Designing a minibinder against a bacterial WG repeat-containing protein

The most distinctive residue at this site is a loop tyrosine, whose ring offers a flat surface to lean on and whose hydroxyl can form hydrogen bonds. It belongs to a bacterial WG repeat-containing protein, the target of an 83-residue helical minibinder. All the structures and binding outcomes here are computational predictions, not measurements.

Target sequence: MNKDVSTDKGQKFFVVEKKYKFGIMDNYRKWIVKPQNYLIKYFDKDIGFIISNGLYYGIMDMQGKLIIKPQYDAIYKFSNKLYKISIKDKIGIINEKGKTILEPKFDYINTDDYPFKFKQGTRYGFFG

Starting binder: MLDNFRLFVLIYKYGNWSIDQSVFVSKIMKKEAKERGLSEEQVEKVVEMLKEKVKDKDRDNEELKKDVDEVFKEFEKEEEKKQ

Backbone model:
């Protein structure tokens, strides 16, 4: 095992494909998550694995449990522990536990400046 | 009949694309293959043709959509030669 104590990094893992299914192994070649019908896009230390079923995105924890079943058209981290999600071109926000902070019903959310500005039709507001 | 996830994996493995691009291509390929009633073997052939068409090229989604359209046209032309 190779652990970098200075970085406080967690368990290392590898995405492994077996017969068109993807699983996750630790650095001792032990399954953390047995092969399933999700492709793993990346790991985010705050929220977990961002996954796809080939149509939608979801979130899976380190034990292979779905925090969010594949249902979003996109999931993007924009701040520490905050993520934009979209459904049919409507934008929302979830936190690192998958809790909905803003329902996906906004046409636009500007997260470049603080407090964050959102727009719904001709109305706008701020989230911070 | 080819399931959605196996098609997605074929596209991802052969395309050398990001996962996001692979999801985009997978959605188009699934729609087109279903509309044409393609067998699993025919879909695999189309995916292979797409791989060769985009080989060593940097593509955005609009370019990928055009590539898919062209590959299906070429596939249909080759199927006509078998008759």
């Amino acid at each position: 095992m190779n652990k970098d104590v200075s970085t406080d990094k967690g368990q290392k893992f590898f995405v492994v494909e077996k017969k068109y299914k993807f699983g996750i192994m630790d650095n001792y070649r032990k399954w953390i998550v047995k092969p399933q019908n999700y492709l793993i896009k990346y790991f985010d230390k705050d929220i977990g694995f961002i996954i796809s079923n080939g149509l939608y995105y979801g979130i899976m924890d380190m034990q292979g449990k779905l925090i969010i079943k594949p249902q979003y058209d996109a999931i993007y981290k924009f701040s520490n522990k905050l993520y934009k999600i979209s459904i049919k071109d409507k934008i929302g926000i979830i936190n690192e536990k998958g809790k909905t902070i803003l329902e996906p019903k906004f046409d636009y959310i500007n997260t470049d400046d603080y407090p964050f500005k959102f727009k719904q039709g001709t109305r706008y507001g701020f989230f911070g | 009949m080819l399931d959605n996830f196996r098609l997605f994996v074929l596209i991802y493995k052969y395309g050398n694309w990001s996962i996001d691009q692979s999801v985009f291509v997978s959605k188009i390929m699934k729609k087109e293959a279903k509309e044409r009633g393609l067998s699993e073997e025919q879909v695999e052939k189309v995916v292979e043709m797409l791989k060769e068409k985009v080989k060593d090229k940097d593509r955005d989604n609009e370019e990928l959509k055009k590539d898919v359209d062209e590959v299906f046209k070429e596939f249909e032309k080759e199927e006509e030669k078998k008759q």

That tyrosine is the target's Tyr20. Binder helix 1 lies along it and the target's Phe22 and Leu39, while helix 2 meets target Lys41, Leu55 and Tyr57. All replacements are in the binder, and each mutant is built on the running best, initially the starting design.

The first mutant is F8A, in helix 1, where Phe8 rests against target Leu39, Ser52, Asn53 and Gly54. The model suggests that it raises affinity, and it becomes the running best. Ala8 only grazes Leu39 and Gly54, but binder Asn4, Val9 and Tyr12 gain contacts with target Leu55, Leu39 and Phe22 respectively. Removing the ring probably lets the helix settle differently.

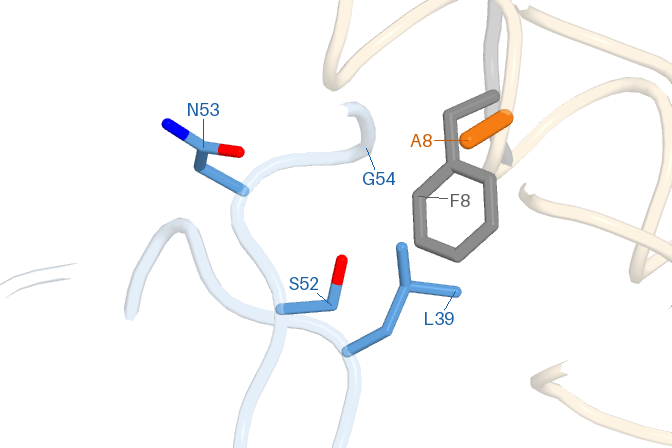
F8A near target Leu39, Ser52, Asn53 and Gly54, with the old side chain gray, the new one orange and target residues blue. In every panel, a dashed line is a polar contact in that particular model; a bond that most other predictions lack is treated as absent in the text.

Next comes V9W/I19D/V23H. Val9 touches target Tyr20, Phe22 and Leu39; in helix 2, Ile19 touches Leu39 and Lys41, and Val23 touches Gly54, Leu55 and Tyr57. Benchmarked against the running best, this mutant ranks far lower for predicted binding. The model cannot place it reliably. Crowding or a buried charge could each be responsible.

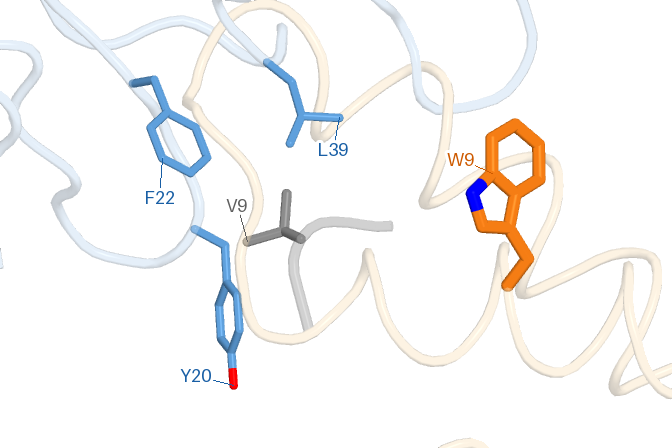
V9W laid onto the earlier design's pose, near target Tyr20, Phe22 and Leu39.

V9A/L10I changes the same valine and its neighbour Leu10, which has no lasting target contact at this stage. The computed effect on target engagement is an improvement, so both replacements carry forward. Ala9 keeps target Tyr20 and Phe22, and binder Ile10, Arg6 and Tyr14 now reach Tyr20 too. A smaller residue 9 may let the helix close around that ring, though Ile10 could share the credit.

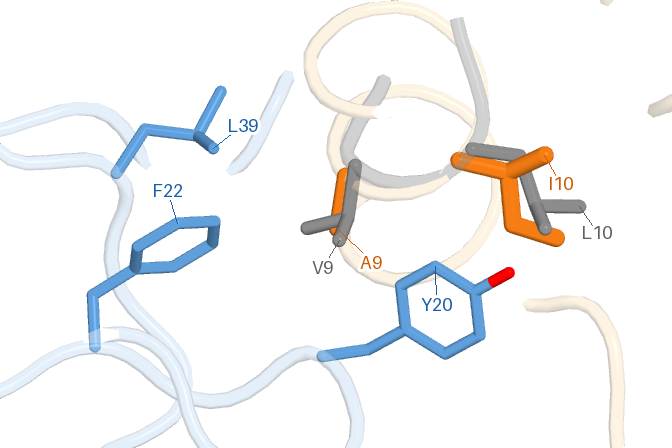
V9A/L10I near target Tyr20, Phe22 and Leu39.

In F5L/Y14Q, both in helix 1, Phe5 spans target Tyr20, Phe22, Asn37, Tyr38, Leu39 and Asn53, while Tyr14 leans on Tyr20. The mutant is predicted to bind worse. Leu5 keeps a backbone hydrogen bond to Asn53 but misses Tyr20 and Phe22, and Gln14 leaves the interface. Reduced cover over the target's aromatic rings is the likely cost.

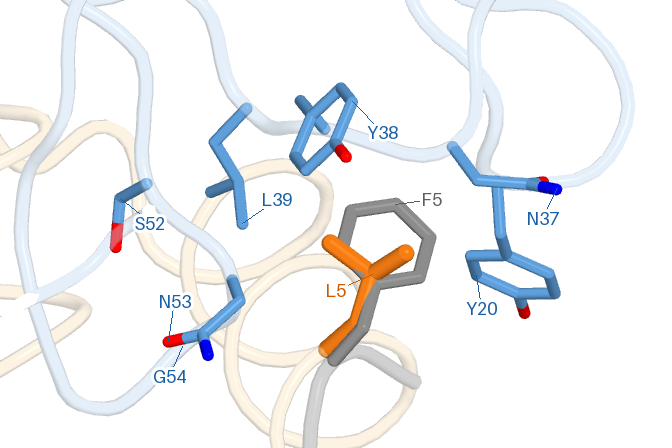
F5L near target Tyr20, Asn37, Tyr38, Leu39 and Asn53.

I10W/V23W replaces Ile10, against target Tyr20, and Val23, against target Leu55 and Tyr57. The model suggests that affinity falls a long way, and it finds no dependable bound arrangement. One or both tryptophans may be too large for the space.

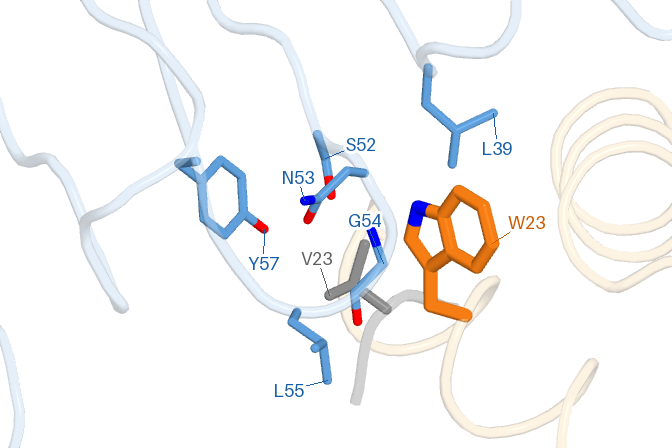
V23W near target Leu39, Gly54, Leu55 and Tyr57.

For Y12F/Y14K/D20N, Tyr12 starts against target Met1, Phe22 and Leu39, and Tyr14 against Tyr20. Asp20, in helix 2, forms a salt bridge with target Lys41 and a hydrogen bond to Tyr57. Against the running best, predicted binding ranks much lower. Asn20 keeps the hydrogen bond but, being neutral, loses the salt bridge. Phe12 also loses Met1 and Lys14 loses Tyr20, so the cost may be shared.

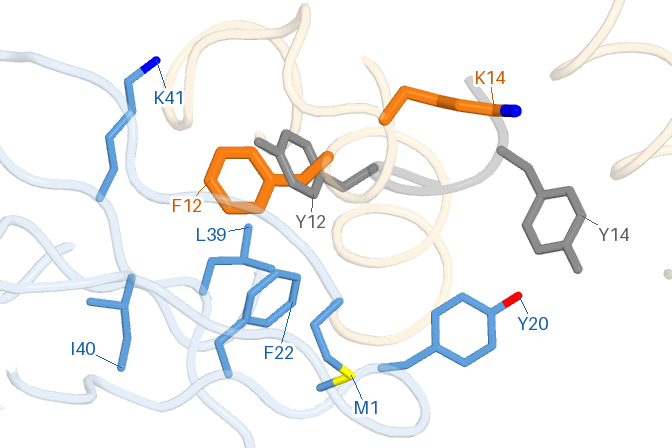
Y12F and Y14K near target Met1, Tyr20, Phe22 and Leu39.

F5V/R6I/A8L alters the broadly contacting Phe5, along with Arg6, which touches target Tyr20 and hydrogen-bonds to the Lys19 backbone, and Ala8, which skims target Leu39 and Gly54. The modelled effect is a large reduction in binding. Val5 misses Tyr20, Phe22 and Leu39, Ile6 lacks the hydrogen bond, and binder Lys13 loses its salt bridge to target Glu17. Leu8 presses on Leu39 and Gly54, perhaps nudging the helix away.

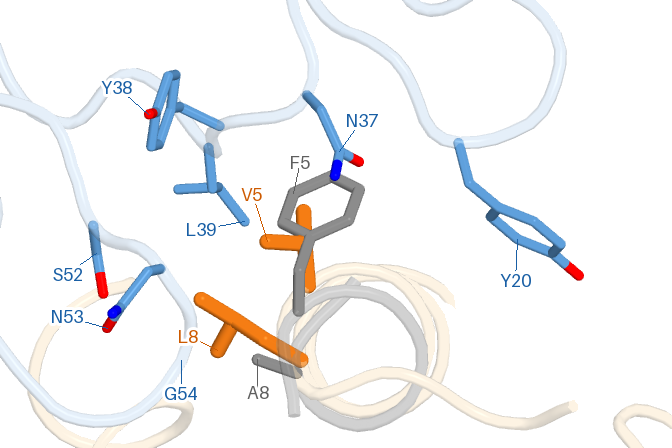
F5V and A8L near target Tyr20, Tyr38, Leu39, Asn53 and Gly54.

F5Y/I19V/V46I adds a hydroxyl to Phe5, shortens Ile19, which touches target Leu39, Ile40 and Lys41, and enlarges Val46, in helix 3 away from the interface. This mutant is expected to bind better and becomes the running best. Tyr5 hydrogen-bonds to the backbone of target Tyr20 and still contacts Asn37, Tyr38, Leu39 and Asn53. Val19 gives up Ile40, and Ile46 stays out of contact. The new hydrogen bond is a plausible explanation, although it is not isolated.

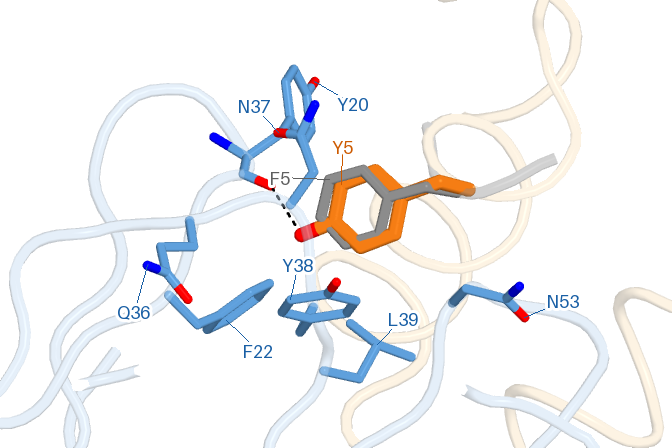
F5Y near target Tyr20, Phe22, Asn37, Tyr38, Leu39 and Asn53.

In K13V/D60T, helix 1's Lys13 lies against target Tyr20 and forms a salt bridge with Glu17, while loop residue Asp60 has no regular target contact. The model suggests much lower affinity and cannot settle on a placement. Suspicion falls on the lysine, since it is the one at the interface.

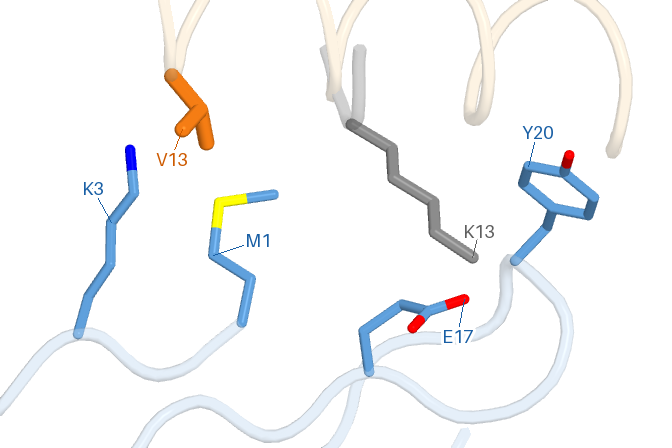
K13V laid onto the earlier design's pose, near target Met1, Lys3, Glu17 and Tyr20.

K13V alone changes that same partner of target Glu17 and Tyr20. Compared with the running best, it ranks far lower for computed binding, again without a trustworthy pose. So D60T is not needed for the drop, and losing the lysine's charge or reach is the probable cause in this background.

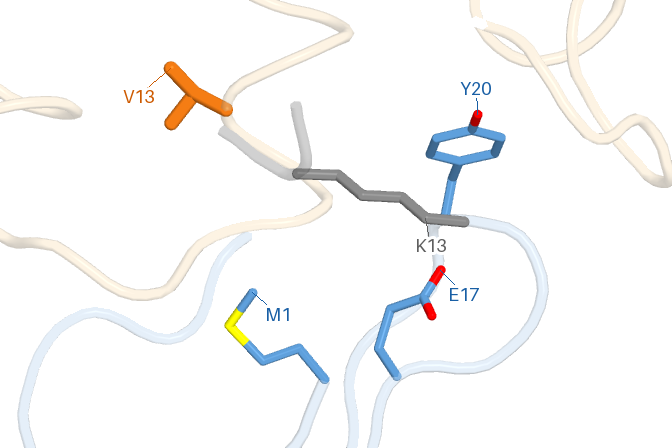
K13V near target Met1, Glu17 and Tyr20.

K13V/K30Y also replaces Lys30, which touches target Leu55 from helix 2. Predicted engagement is comparable to the running best, which stays unchanged. Val13 contacts target Glu17, Tyr20 and Phe22, and Tyr30 has no stable contact. Binder Tyr5, Arg6 and Trp17 gain hydrogen bonds involving backbone atoms, with target Asn53, Lys19 and Lys3 respectively. The salt bridge thus seems dispensable in some settings, but the contacts don't explain how Tyr30 compensates.

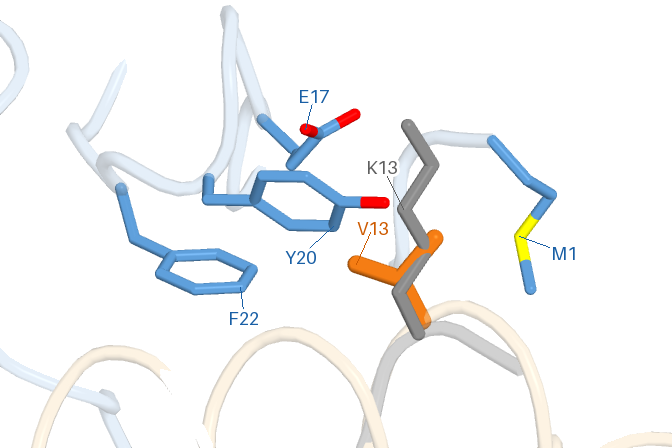
K13V near target Met1, Glu17, Tyr20 and Phe22.

E32K reverses the charge of Glu32, a helix 2 residue clear of the target. The mutant is predicted to bind about as well and is not kept. Lys32 is also clear of the interface, which fits the neutral result, though binder Tyr5 picks up contact with target Tyr20.

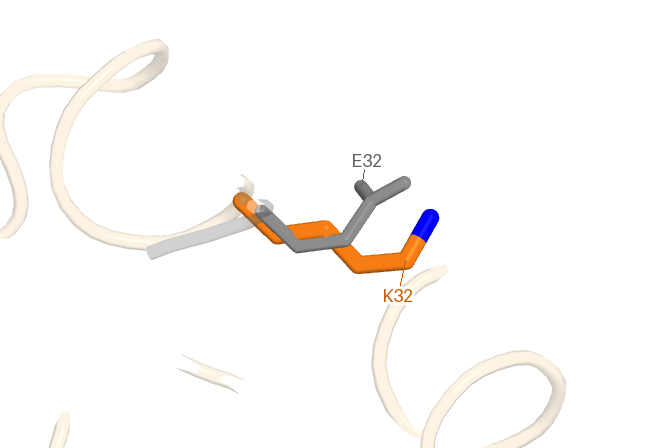
E32K, with no target residue close enough to be drawn.

D69K reverses the charge of Asp69 in helix 4, likewise away from the target. The model suggests that this lowers affinity. Lys69 touches no target residue, while binder Lys30 loses target Leu55 and Val23 gains Gly54. These small shifts offer no clear explanation.

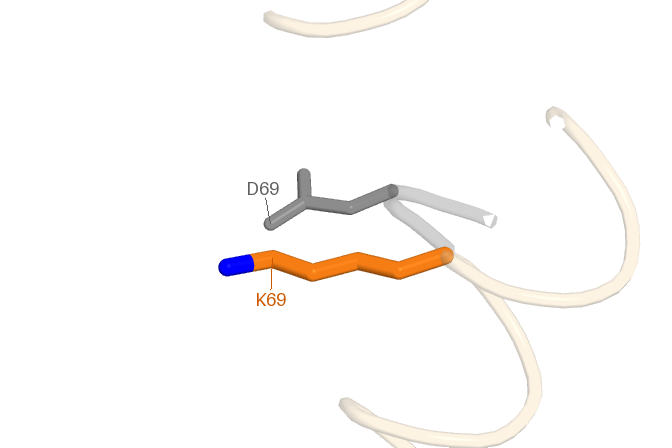
D69K, with no target residue within drawing range.

A9Y/D20N/E44D changes Ala9, against target Tyr20; Asp20, paired with target Lys41 and Tyr57; and helix 3's Glu44, which hydrogen-bonds to Tyr20. Benchmarked against the running best, its predicted binding is far poorer. Tyr9 touches Tyr20 and Phe22 and hydrogen-bonds to target Glu17, but binder Tyr5, Arg6 and Ala8 each lose a contact, as though the ring props the helix away. Asn20 also drops the salt bridge, and the shorter Asp44 misses Tyr20.

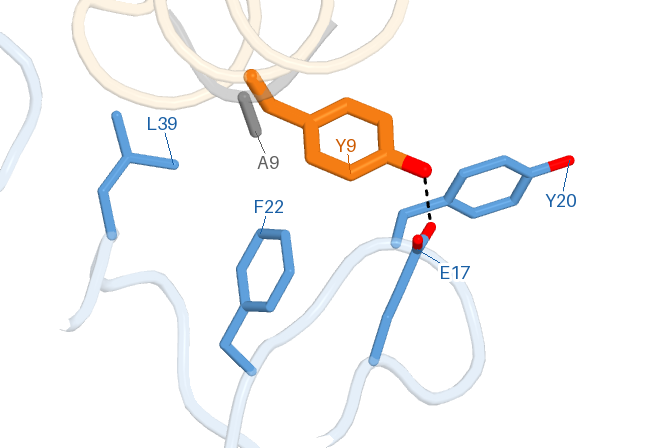
A9Y near target Glu17, Tyr20, Phe22 and Leu39.

In R6Q/A9S/V23A, Arg6 and Ala9 both start against target Tyr20, and Val23 against Leu55 and Tyr57. The computed effect is weaker engagement. Ser9 keeps Tyr20, but Gln6 lets go of it, and Ala23 only brushes target Gly54 and Tyr57. Thinner packing on both helices probably accounts for the decline.

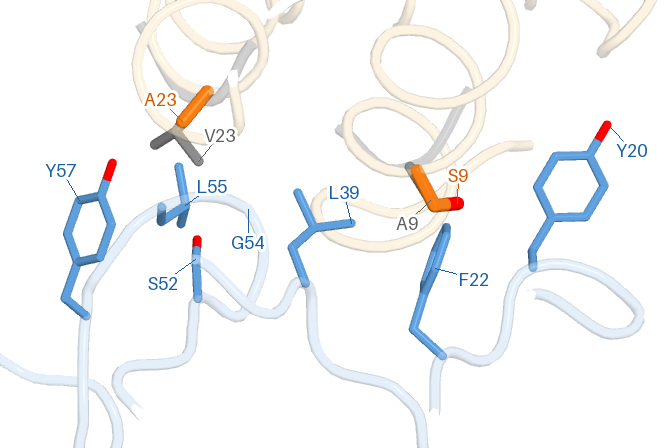
V23A and A9S near target Tyr20, Phe22, Gly54, Leu55 and Tyr57.

N4R/Y12F/K13L involves Asn4, against target Leu55, and Lys13, paired with target Glu17. It also involves Tyr12, which now hydrogen-bonds to target Lys3 besides touching Met1, Phe22 and Leu39. The mutant is expected to bind much worse. Arg4 adds target Gly54 and Leu13 adds Phe22, but the hydrogen bond, the salt bridge and the Met1 contact disappear. The extra packing apparently fails to make up for them.

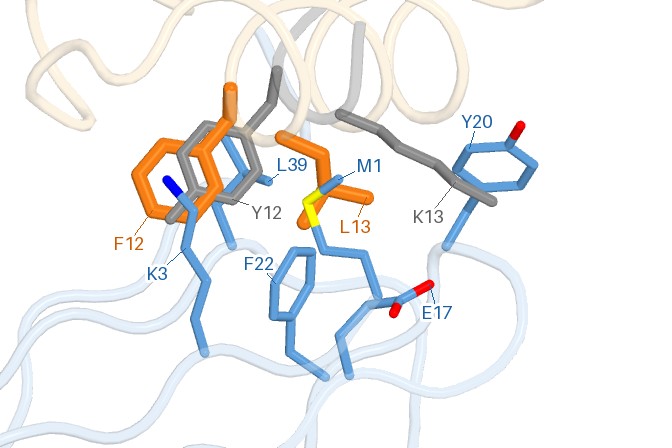
Y12F and K13L near target Met1, Lys3, Glu17, Tyr20, Phe22 and Leu39.

N4A/Y5F/Y12F trims Asn4, beside target Leu55, and removes the hydroxyls through which Tyr5 bonds to the target's Tyr20 backbone and Tyr12 to Lys3. The model suggests that affinity ends up lower. Ala4 keeps Leu55, and Phe5 regains contact with Tyr20 and Phe22 and its backbone bond to Asn53. Both hydroxyl bonds are gone, which hints that at least one is useful.

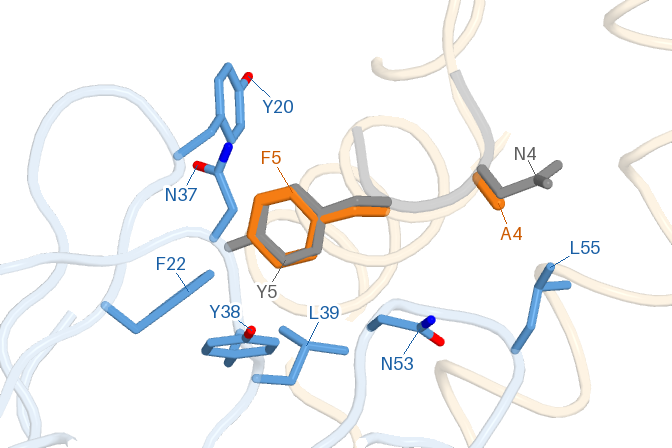
Y5F and N4A near target Tyr20, Phe22, Leu39, Asn53 and Leu55.

N16D puts a charge on Asn16, a loop residue that just brushes target Met1. It ranks level with the running best for predicted binding and is not adopted. Asp16 makes only glancing contact with target Lys3, presumably too little for the opposite charges to matter.

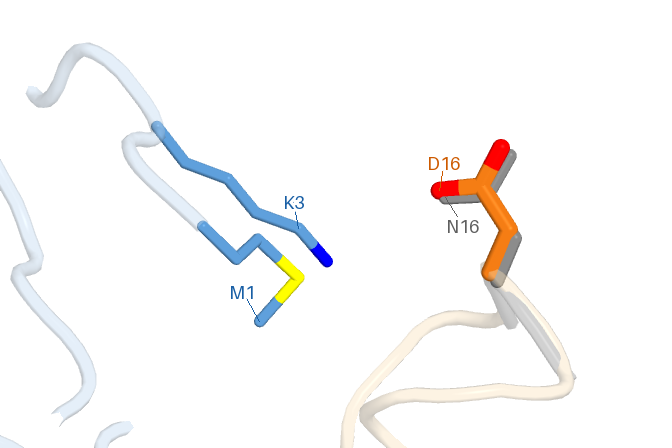
N16D near target Met1 and Lys3.

R6Y/Y12M/Y14E replaces Arg6 and Tyr14, both against target Tyr20, and Tyr12, which meets target Met1, Lys3, Phe22 and Leu39. Modelled engagement is greatly reduced, and no credible complex emerges. Disturbing so much of helix 1's binding face may be the reason, but no single replacement can be blamed.

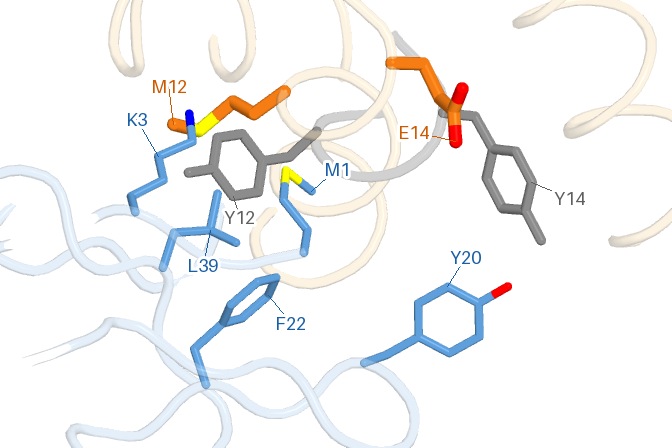
Y12M and Y14E laid onto the earlier design's pose, near target Met1, Lys3, Tyr20, Phe22 and Leu39.

The overall best is the starting design with F5Y/F8A/V9A/L10I/I19V/V46I. It is predicted to bind far better than the start, and the model is confident about its interface.

Final binder: MLDNYRLAAIIYKYGNWSVDQSVFVSKIMKKEAKERGLSEEQVEKIVEMLKEKVKDKDRDNEELKKDVDEVFKEFEKEEEKKQ

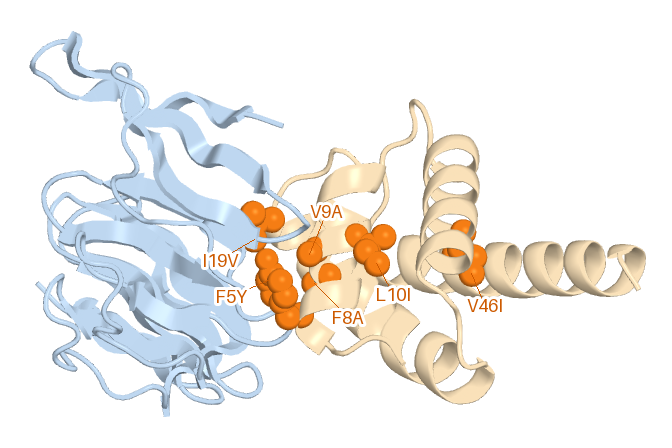
The final complex, with the target pale blue, the binder pale orange and the side chains that differ from the start as orange spheres.

So what does this target want? The predictions favor a helix fitted closely around target Tyr20, with binder Arg6, Ala9, Ile10, Lys13 and Tyr14 against it and Glu44 supplying a hydrogen bond. They favor small side chains at binder positions 8 and 9, with the clearest evidence for Ala8. At positions 5 and 12 they favor tyrosine, whose ring covers target Leu39 and its surroundings while the hydroxyl bonds to the Tyr20 backbone or to Lys3, respectively.

On helix 2, the predictions favor modest hydrophobic residues, with Val19 against target Leu39 and Val23 against Leu55 and Tyr57. They also favor complementary charges: binder Asp20 opposite target Lys41, and binder Lys13 opposite target Glu17, although K30Y offsets the loss of the latter.

The things to avoid, on these predictions, are bulky residues at binder positions 8, 9, 10 and 23, aliphatic residues at 5, and loss of the tyrosine hydroxyls or the charge at 20. Most of that evidence comes from combined replacements, so it is less certain for any one position. The charge changes tried at the edge of the interface or away from it bring no predicted gain.